User: Which surface of the FeS cluster biogenesis domain-containing protein does my 63-residue minibinder cover?

Target: MKLTITDAAKEKIQNKVQGDAKFFLSLDDGVGNYSDAGSCAIDTSFDLIAVDPDLEDKDFNASMDSDLGPIYYKDYSGSFLEQNLKFDVMYNALILSGDSGMIDGNVPVIDKRK

Starting binder: GLRERIIAPFRQKKGEITATVDDEDVPAVLIGKNIVEVTVDGKTYTVDKSEIKHNIAYVYENQ

Predicted complex (target, then binder):
Amino acid sequence: MKLTITDAAKEKIQNKVQGDAKFFLSLDDGVGNYSDAGSCAIDTSFDLIAVDPDLEDKDFNASMDSDLGPIYYKDYSGSFLEQNLKFDVMYNALILSGDSGMIDGNVPVIDKRK
Amino acid sequence: GLRERIIAPFRQKKGEITATVDDEDVPAVLIGKNIVEVTVDGKTYTVDKSEIKHNIAYVYENQ
């Protein structure tokens, strides 16, 4: 699984998250340390979470290749993902798409580093 | 007819809906069961919740 990141998306991510980080692509399903229970999402929703580079989290047990290094995700959330993914910027939001089309038109970038 | 519309990304967290309009996150309110209302510069815009696809929709000015 590979995530292509456009120059606009990379700038948006790096403006929010300067310096060294590990990234989680977190499905907002109430599971894990980066999704609150009881969320009634409008549609399938992901967050891009920046954590300390040495942080380990058992829920984020799969990875994809990117120009920002490995991006970790919850393996079962792969059912909403594809082998070729893309981050871009539209309407001032980070968007996630695959070969089949858009997956999430609003992916917040959230810095959880200490 | 000639209703003004804007395109906005949406996100729902902890029961709260927000929209992004012109680089700003603004609150959105669910009216009844199906209508999402966004207020920008004193004007209100609406969309049926079912029209929000992949967390994006056009919202239409109320008269």

Model: Mostly loops, where the target presents acidic Asp28 and Asp36, hydrophobic Ile42 and Tyr91, and the stretch from Met102 to Asn106. A target strand adds Asp47. Every structure here, and every gain, loss or neutral effect, is computed rather than measured.

User: Binder Gln12 rests against target Ile42. Does Gln12Arg leave affinity intact?

Model: No, predicted affinity drops. Arginine touches target Cys40, Ala41 and Ile42, but its charge may suit this nonpolar patch poorly.

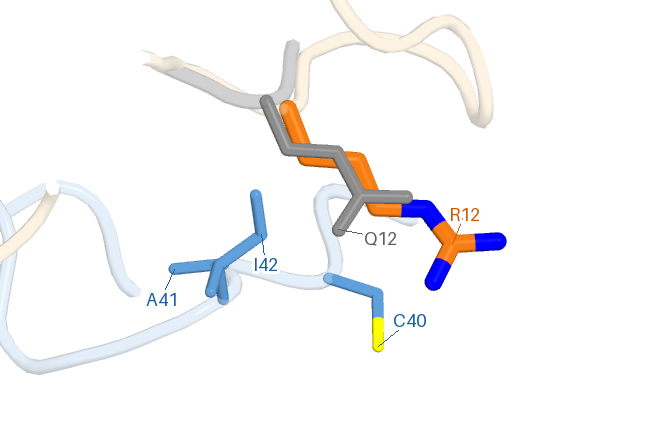
Gln12Arg beside target Cys40, Ala41 and Ile42, with the old side chain gray, the new orange and target residues blue. Each close-up shows one of several predicted models, with close polar atoms joined by dashes; the text goes by what most predictions agree on, which may be fewer bonds.

User: Binder Lys13 forms a salt bridge with target Asp47. Would ordering Lys13Arg give me a better binder?

Model: Yes, a better one is predicted, and it becomes the working design. Arginine bridges both Asp28 and Asp47 on the target, probably because its broad guanidinium group can span two carboxylates.

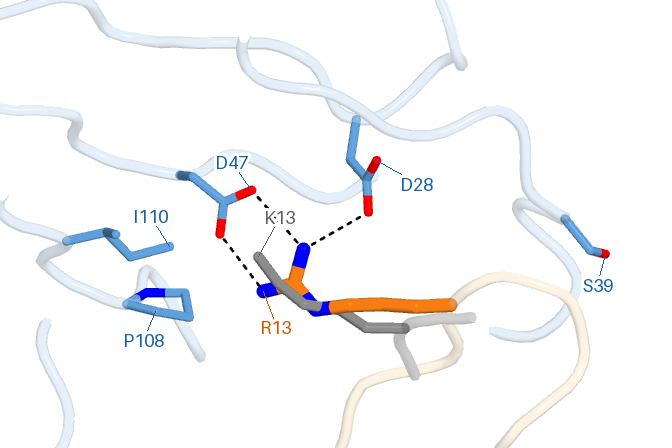
Lys13Arg near target Asp28 and Asp47.

User: Binder Ile56 leans on target Tyr91. Should Ile56Gln go into the affinity-maturation round?

Model: No, it is predicted to undermine binding. Glutamine touches target Met102 and hydrogen-bonds to the Gly105 backbone, which may not repay the lost Tyr91 contact.

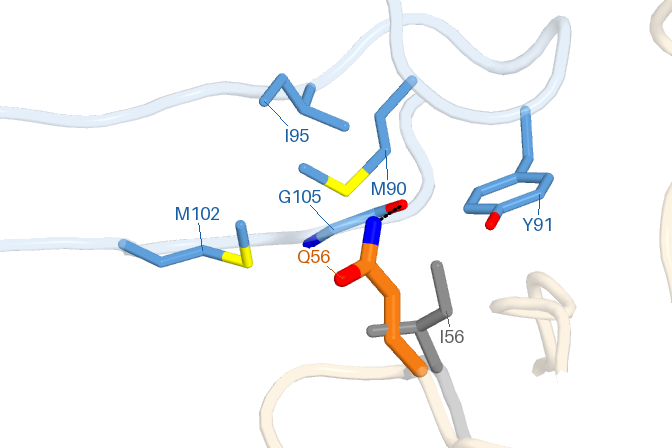
Ile56Gln among target Tyr91, Met102 and Gly105.

User: Binder Ile17 touches target Ile42. Does Ile17Leu undermine what the working design does well?

Model: Yes, modelled binding suffers. Leucine still meets target Ile42, but binder Arg13 loses target Asp28, so the different branching may shift the fit.

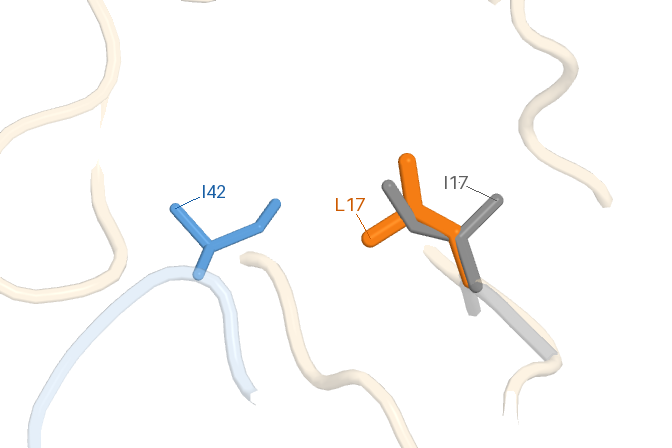
Ile17Leu beside target Ile42.

User: Binder Gln12 now contacts target Ala41 and Ile42. Is the Gln12Leu variant's binding stronger or weaker?

Model: Weaker, by prediction. Leucine keeps only target Ile42, and binder Ile17 loses its contact there, suggesting that leucine disturbs the shared packing.

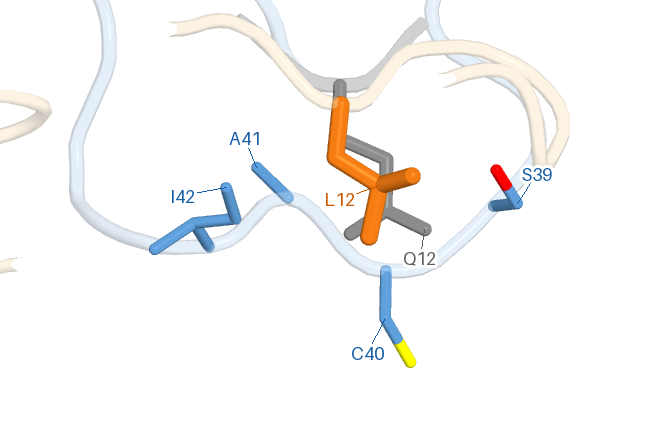
Gln12Leu near target Ala41 and Ile42.

User: Binder Pro9 sits in a strand, against target Ala93 and Asn106. Does Pro9Leu leave affinity intact?

Model: Predicted affinity actually increases, so Pro9Leu joins the working design. Leucine touches only target Asn106, but binder Asn55 gains a backbone hydrogen bond to target Asp43, and binder Ile56 reaches target Met102 and Gly105. Removing proline's constraint may let the strand and its neighbours settle.

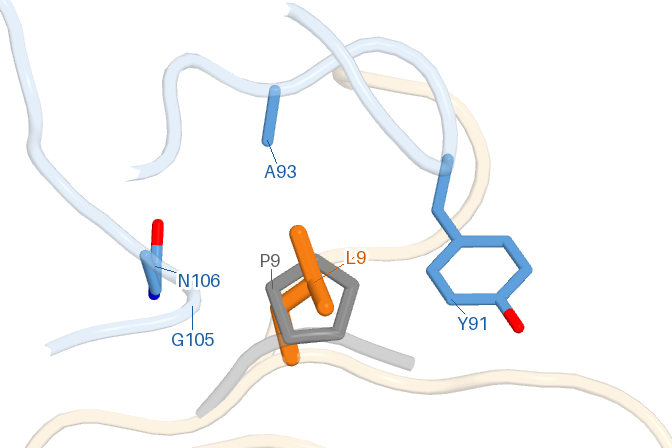
Pro9Leu near target Ala93 and Asn106.

User: Binder loop residue Asn55 hydrogen-bonds to target Asp43, Ser45 and Asp104. Would ordering Asn55Leu give me a better binder?

Model: No, a far worse one is predicted. The variant cannot be placed reliably on the target, plausibly because leucine's side chain cannot supply the bonds to target Ser45 and Asp104.

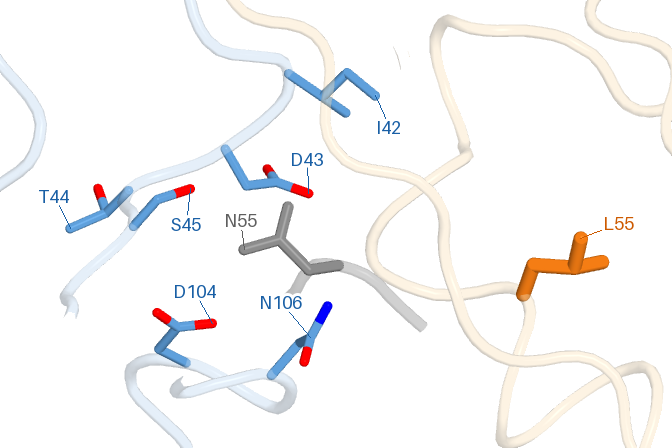
Asn55Leu, laid onto the earlier design's pose, near target Asp43, Ser45 and Asp104.

User: Binder Gln12 still meets target Ile42. Should Gln12Asn go into the maturation round?

Model: No, computed binding falls sharply. No trustworthy pose emerges, so contacts cannot explain it, though the shorter amide may lack the necessary reach.

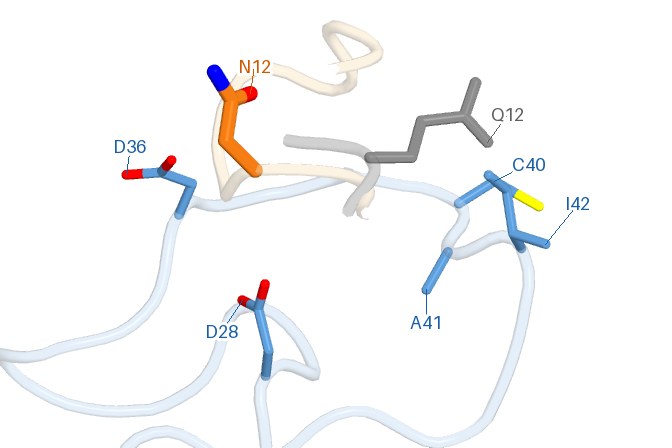
Gln12Asn, laid onto the earlier design's pose, near target Ala41 and Ile42.

User: Does Ile17Met, at the contact with target Ile42, undermine the working design?

Model: No, it keeps pace in the predictions. Flexible methionine preserves that contact but apparently adds nothing, so isoleucine stays.

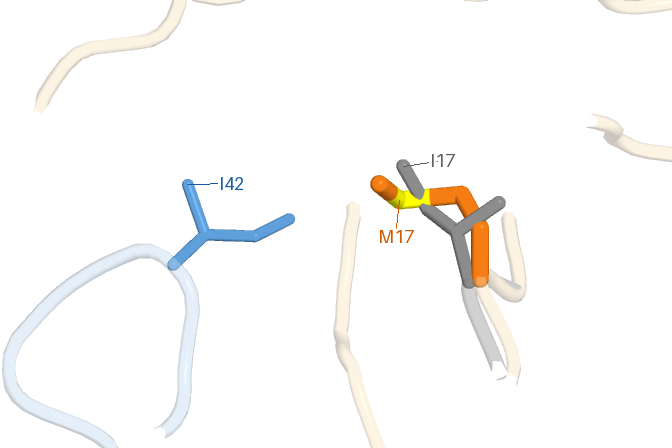
Ile17Met beside target Ile42.

User: Binder Ile56 now touches target Tyr91, Met102 and Gly105. Is binding stronger or weaker with Ile56Val?

Model: Neither; it is predicted to be about equal, and isoleucine stays. The smaller valine loses target Met102 but keeps Tyr91 and Gly105, which seems sufficient.

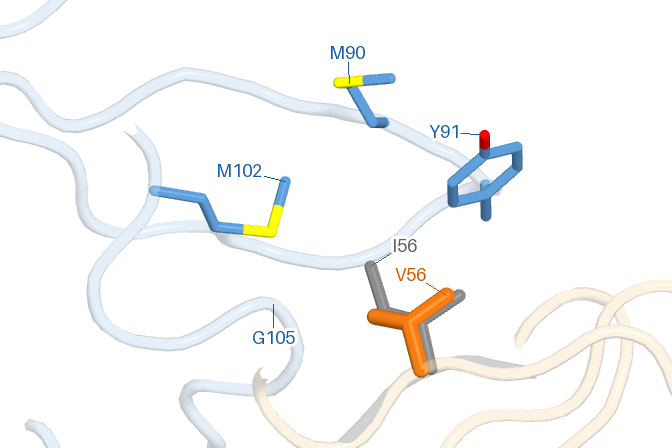
Ile56Val among target Tyr91, Met102 and Gly105.

User: Binder Leu9 lies against target Asn106. Does Leu9Arg leave affinity intact?

Model: No, computed affinity drops. Arginine adds target Ala93 and a hydrogen bond to the Tyr91 backbone, but binder Arg13 loses target Asp47 and binder Ile56 loses target Met102. Such losses may outweigh the local gain.

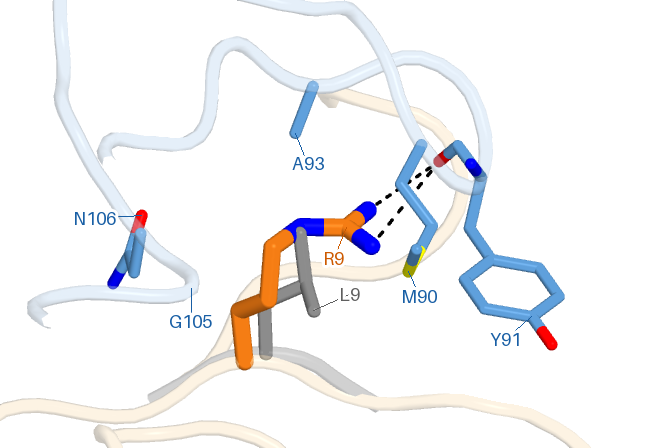
Leu9Arg near target Tyr91, Ala93 and Asn106.

User: Binder Arg13 pairs with target Asp28 and Asp47. Would ordering Arg13His give me a better binder?

Model: No, a worse one is expected. Histidine hydrogen-bonds to target Asp28 and touches Asp36, but both salt bridges vanish, probably because it is shorter and mostly neutral.

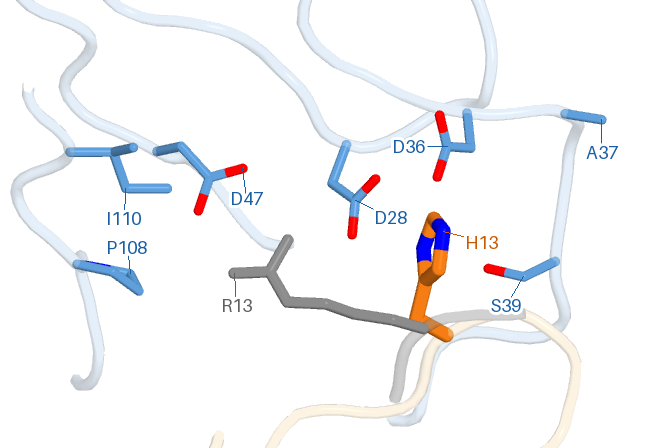
Arg13His near target Asp28, Asp36 and Asp47.

User: Binder Ile7 rests on target Tyr91. Does Ile7Glu belong in the maturation round?

Model: No, it appears to weaken modelled binding. Glutamate still touches the tyrosine, but a carboxylate is probably a poorer partner for its aromatic ring.

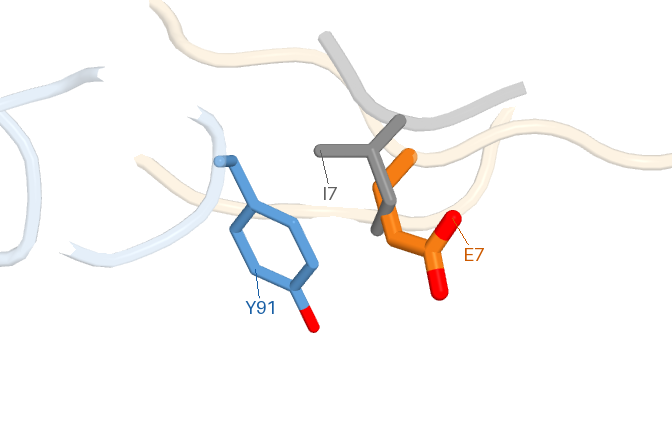
Ile7Glu beside target Tyr91.

User: With binder Ile56 against target Tyr91, Met102 and Gly105, does Ile56Gln undermine the present working design?

Model: No, it is predicted to build on it, and the replacement is kept. Glutamine again hydrogen-bonds to the target Gly105 backbone, but now retains Tyr91 too. Only Pro9Leu separates this variant from the earlier Ile56Gln, so it probably positions glutamine to do both.

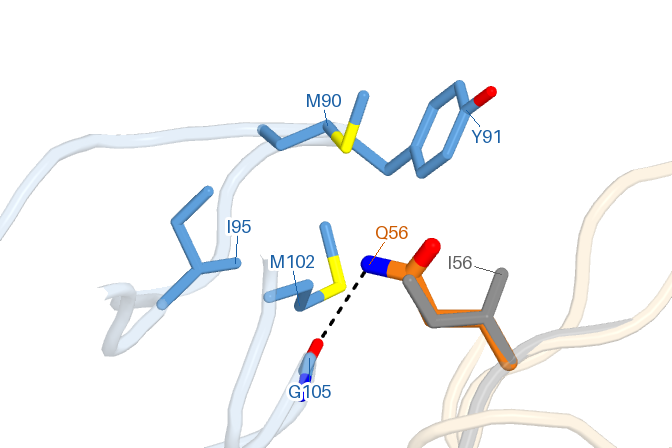
Ile56Gln among target Tyr91, Met102 and Gly105.

User: Arg13Tyr replaces the binder arginine bridging target Asp28 and Asp47. Stronger or weaker?

Model: Far weaker, by prediction. Tyrosine only grazes target Asp36, and its neutral ring presumably cannot stand in for the lost charge pairing.

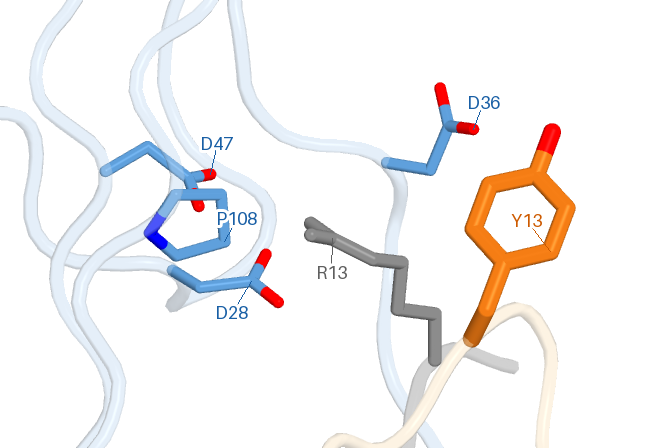
Arg13Tyr near target Asp28, Asp36 and Asp47.

User: Binder Arg11 also bridges target Asp28 and Asp47, touches Ser45 and Pro108, and hydrogen-bonds to the Phe46 backbone. Does Arg11Ile leave affinity intact?

Model: No, predicted affinity drops steeply. Isoleucine meets target Asn106 and Pro108, but the salt bridges and hydrogen bond disappear, which likely explains the loss.

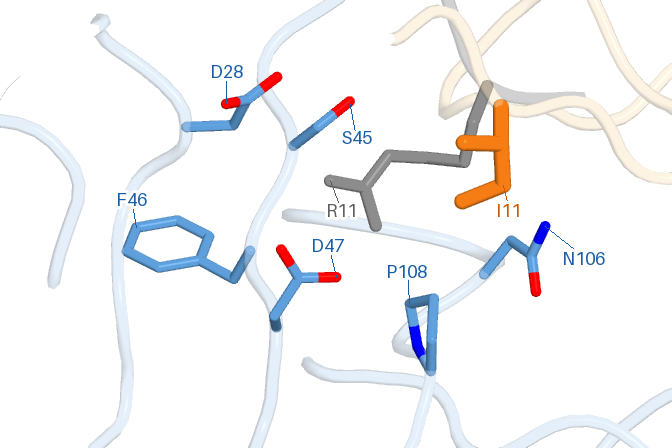
Arg11Ile near target Asp28, Phe46, Asp47 and Pro108.

User: Binder loop residue Lys49 just brushes target Ile42. Would ordering Lys49Arg give me a better binder?

Model: No, an equivalent one is predicted, so lysine stays. Arginine hydrogen-bonds to the target Ala41 backbone, perhaps too peripherally to matter.

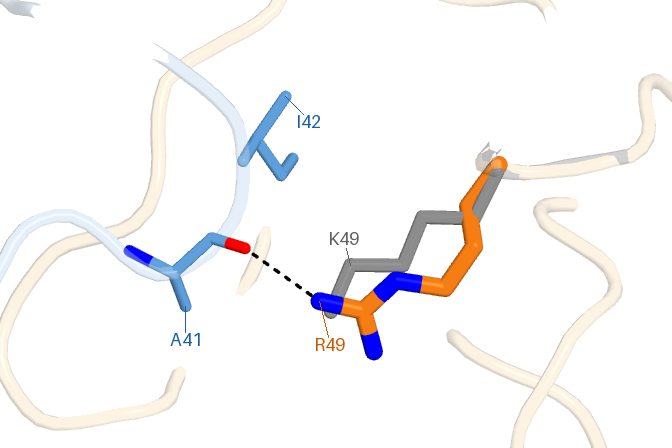
Lys49Arg beside target Ala41 and Ile42.

User: Which design is best overall?

Model: The one carrying Pro9Leu, Lys13Arg and Ile56Gln, which is predicted to be far better than the start and has a confidently modelled interface.

Final binder: GLRERIIALFRQRKGEITATVDDEDVPAVLIGKNIVEVTVDGKTYTVDKSEIKHNQAYVYENQ

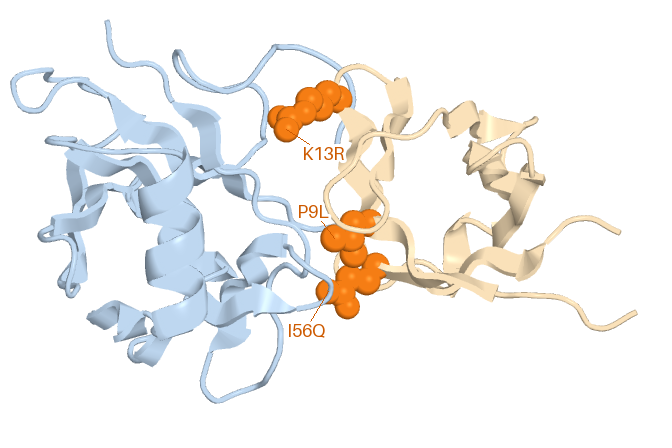
The final complex, with the target pale blue, the binder pale orange and side chains that differ from the start as orange spheres.

User: What does this target want from a binder?

Model: The predictions favor arginines at binder positions 11 and 13, facing target Asp28 and Asp47, and asparagine at 55, hydrogen-bonding to target Ser45 and Asp104. They favor hydrophobic isoleucine at 7 against target Tyr91, and glutamine at 12 with isoleucine or methionine at 17 around target Ile42. Leucine does best of the residues tried at 9, and glutamine at 56 helps with that leucine but hurts with proline, so a rejected replacement can deserve another look once the design changes.

They disfavor stripping the charge from binder 11 or 13, putting leucine at 55, and adding the charges tried at 7, 9 and 12. Even conservative replacements near target Ile42, such as Gln12Asn and Ile17Leu, cost predicted binding.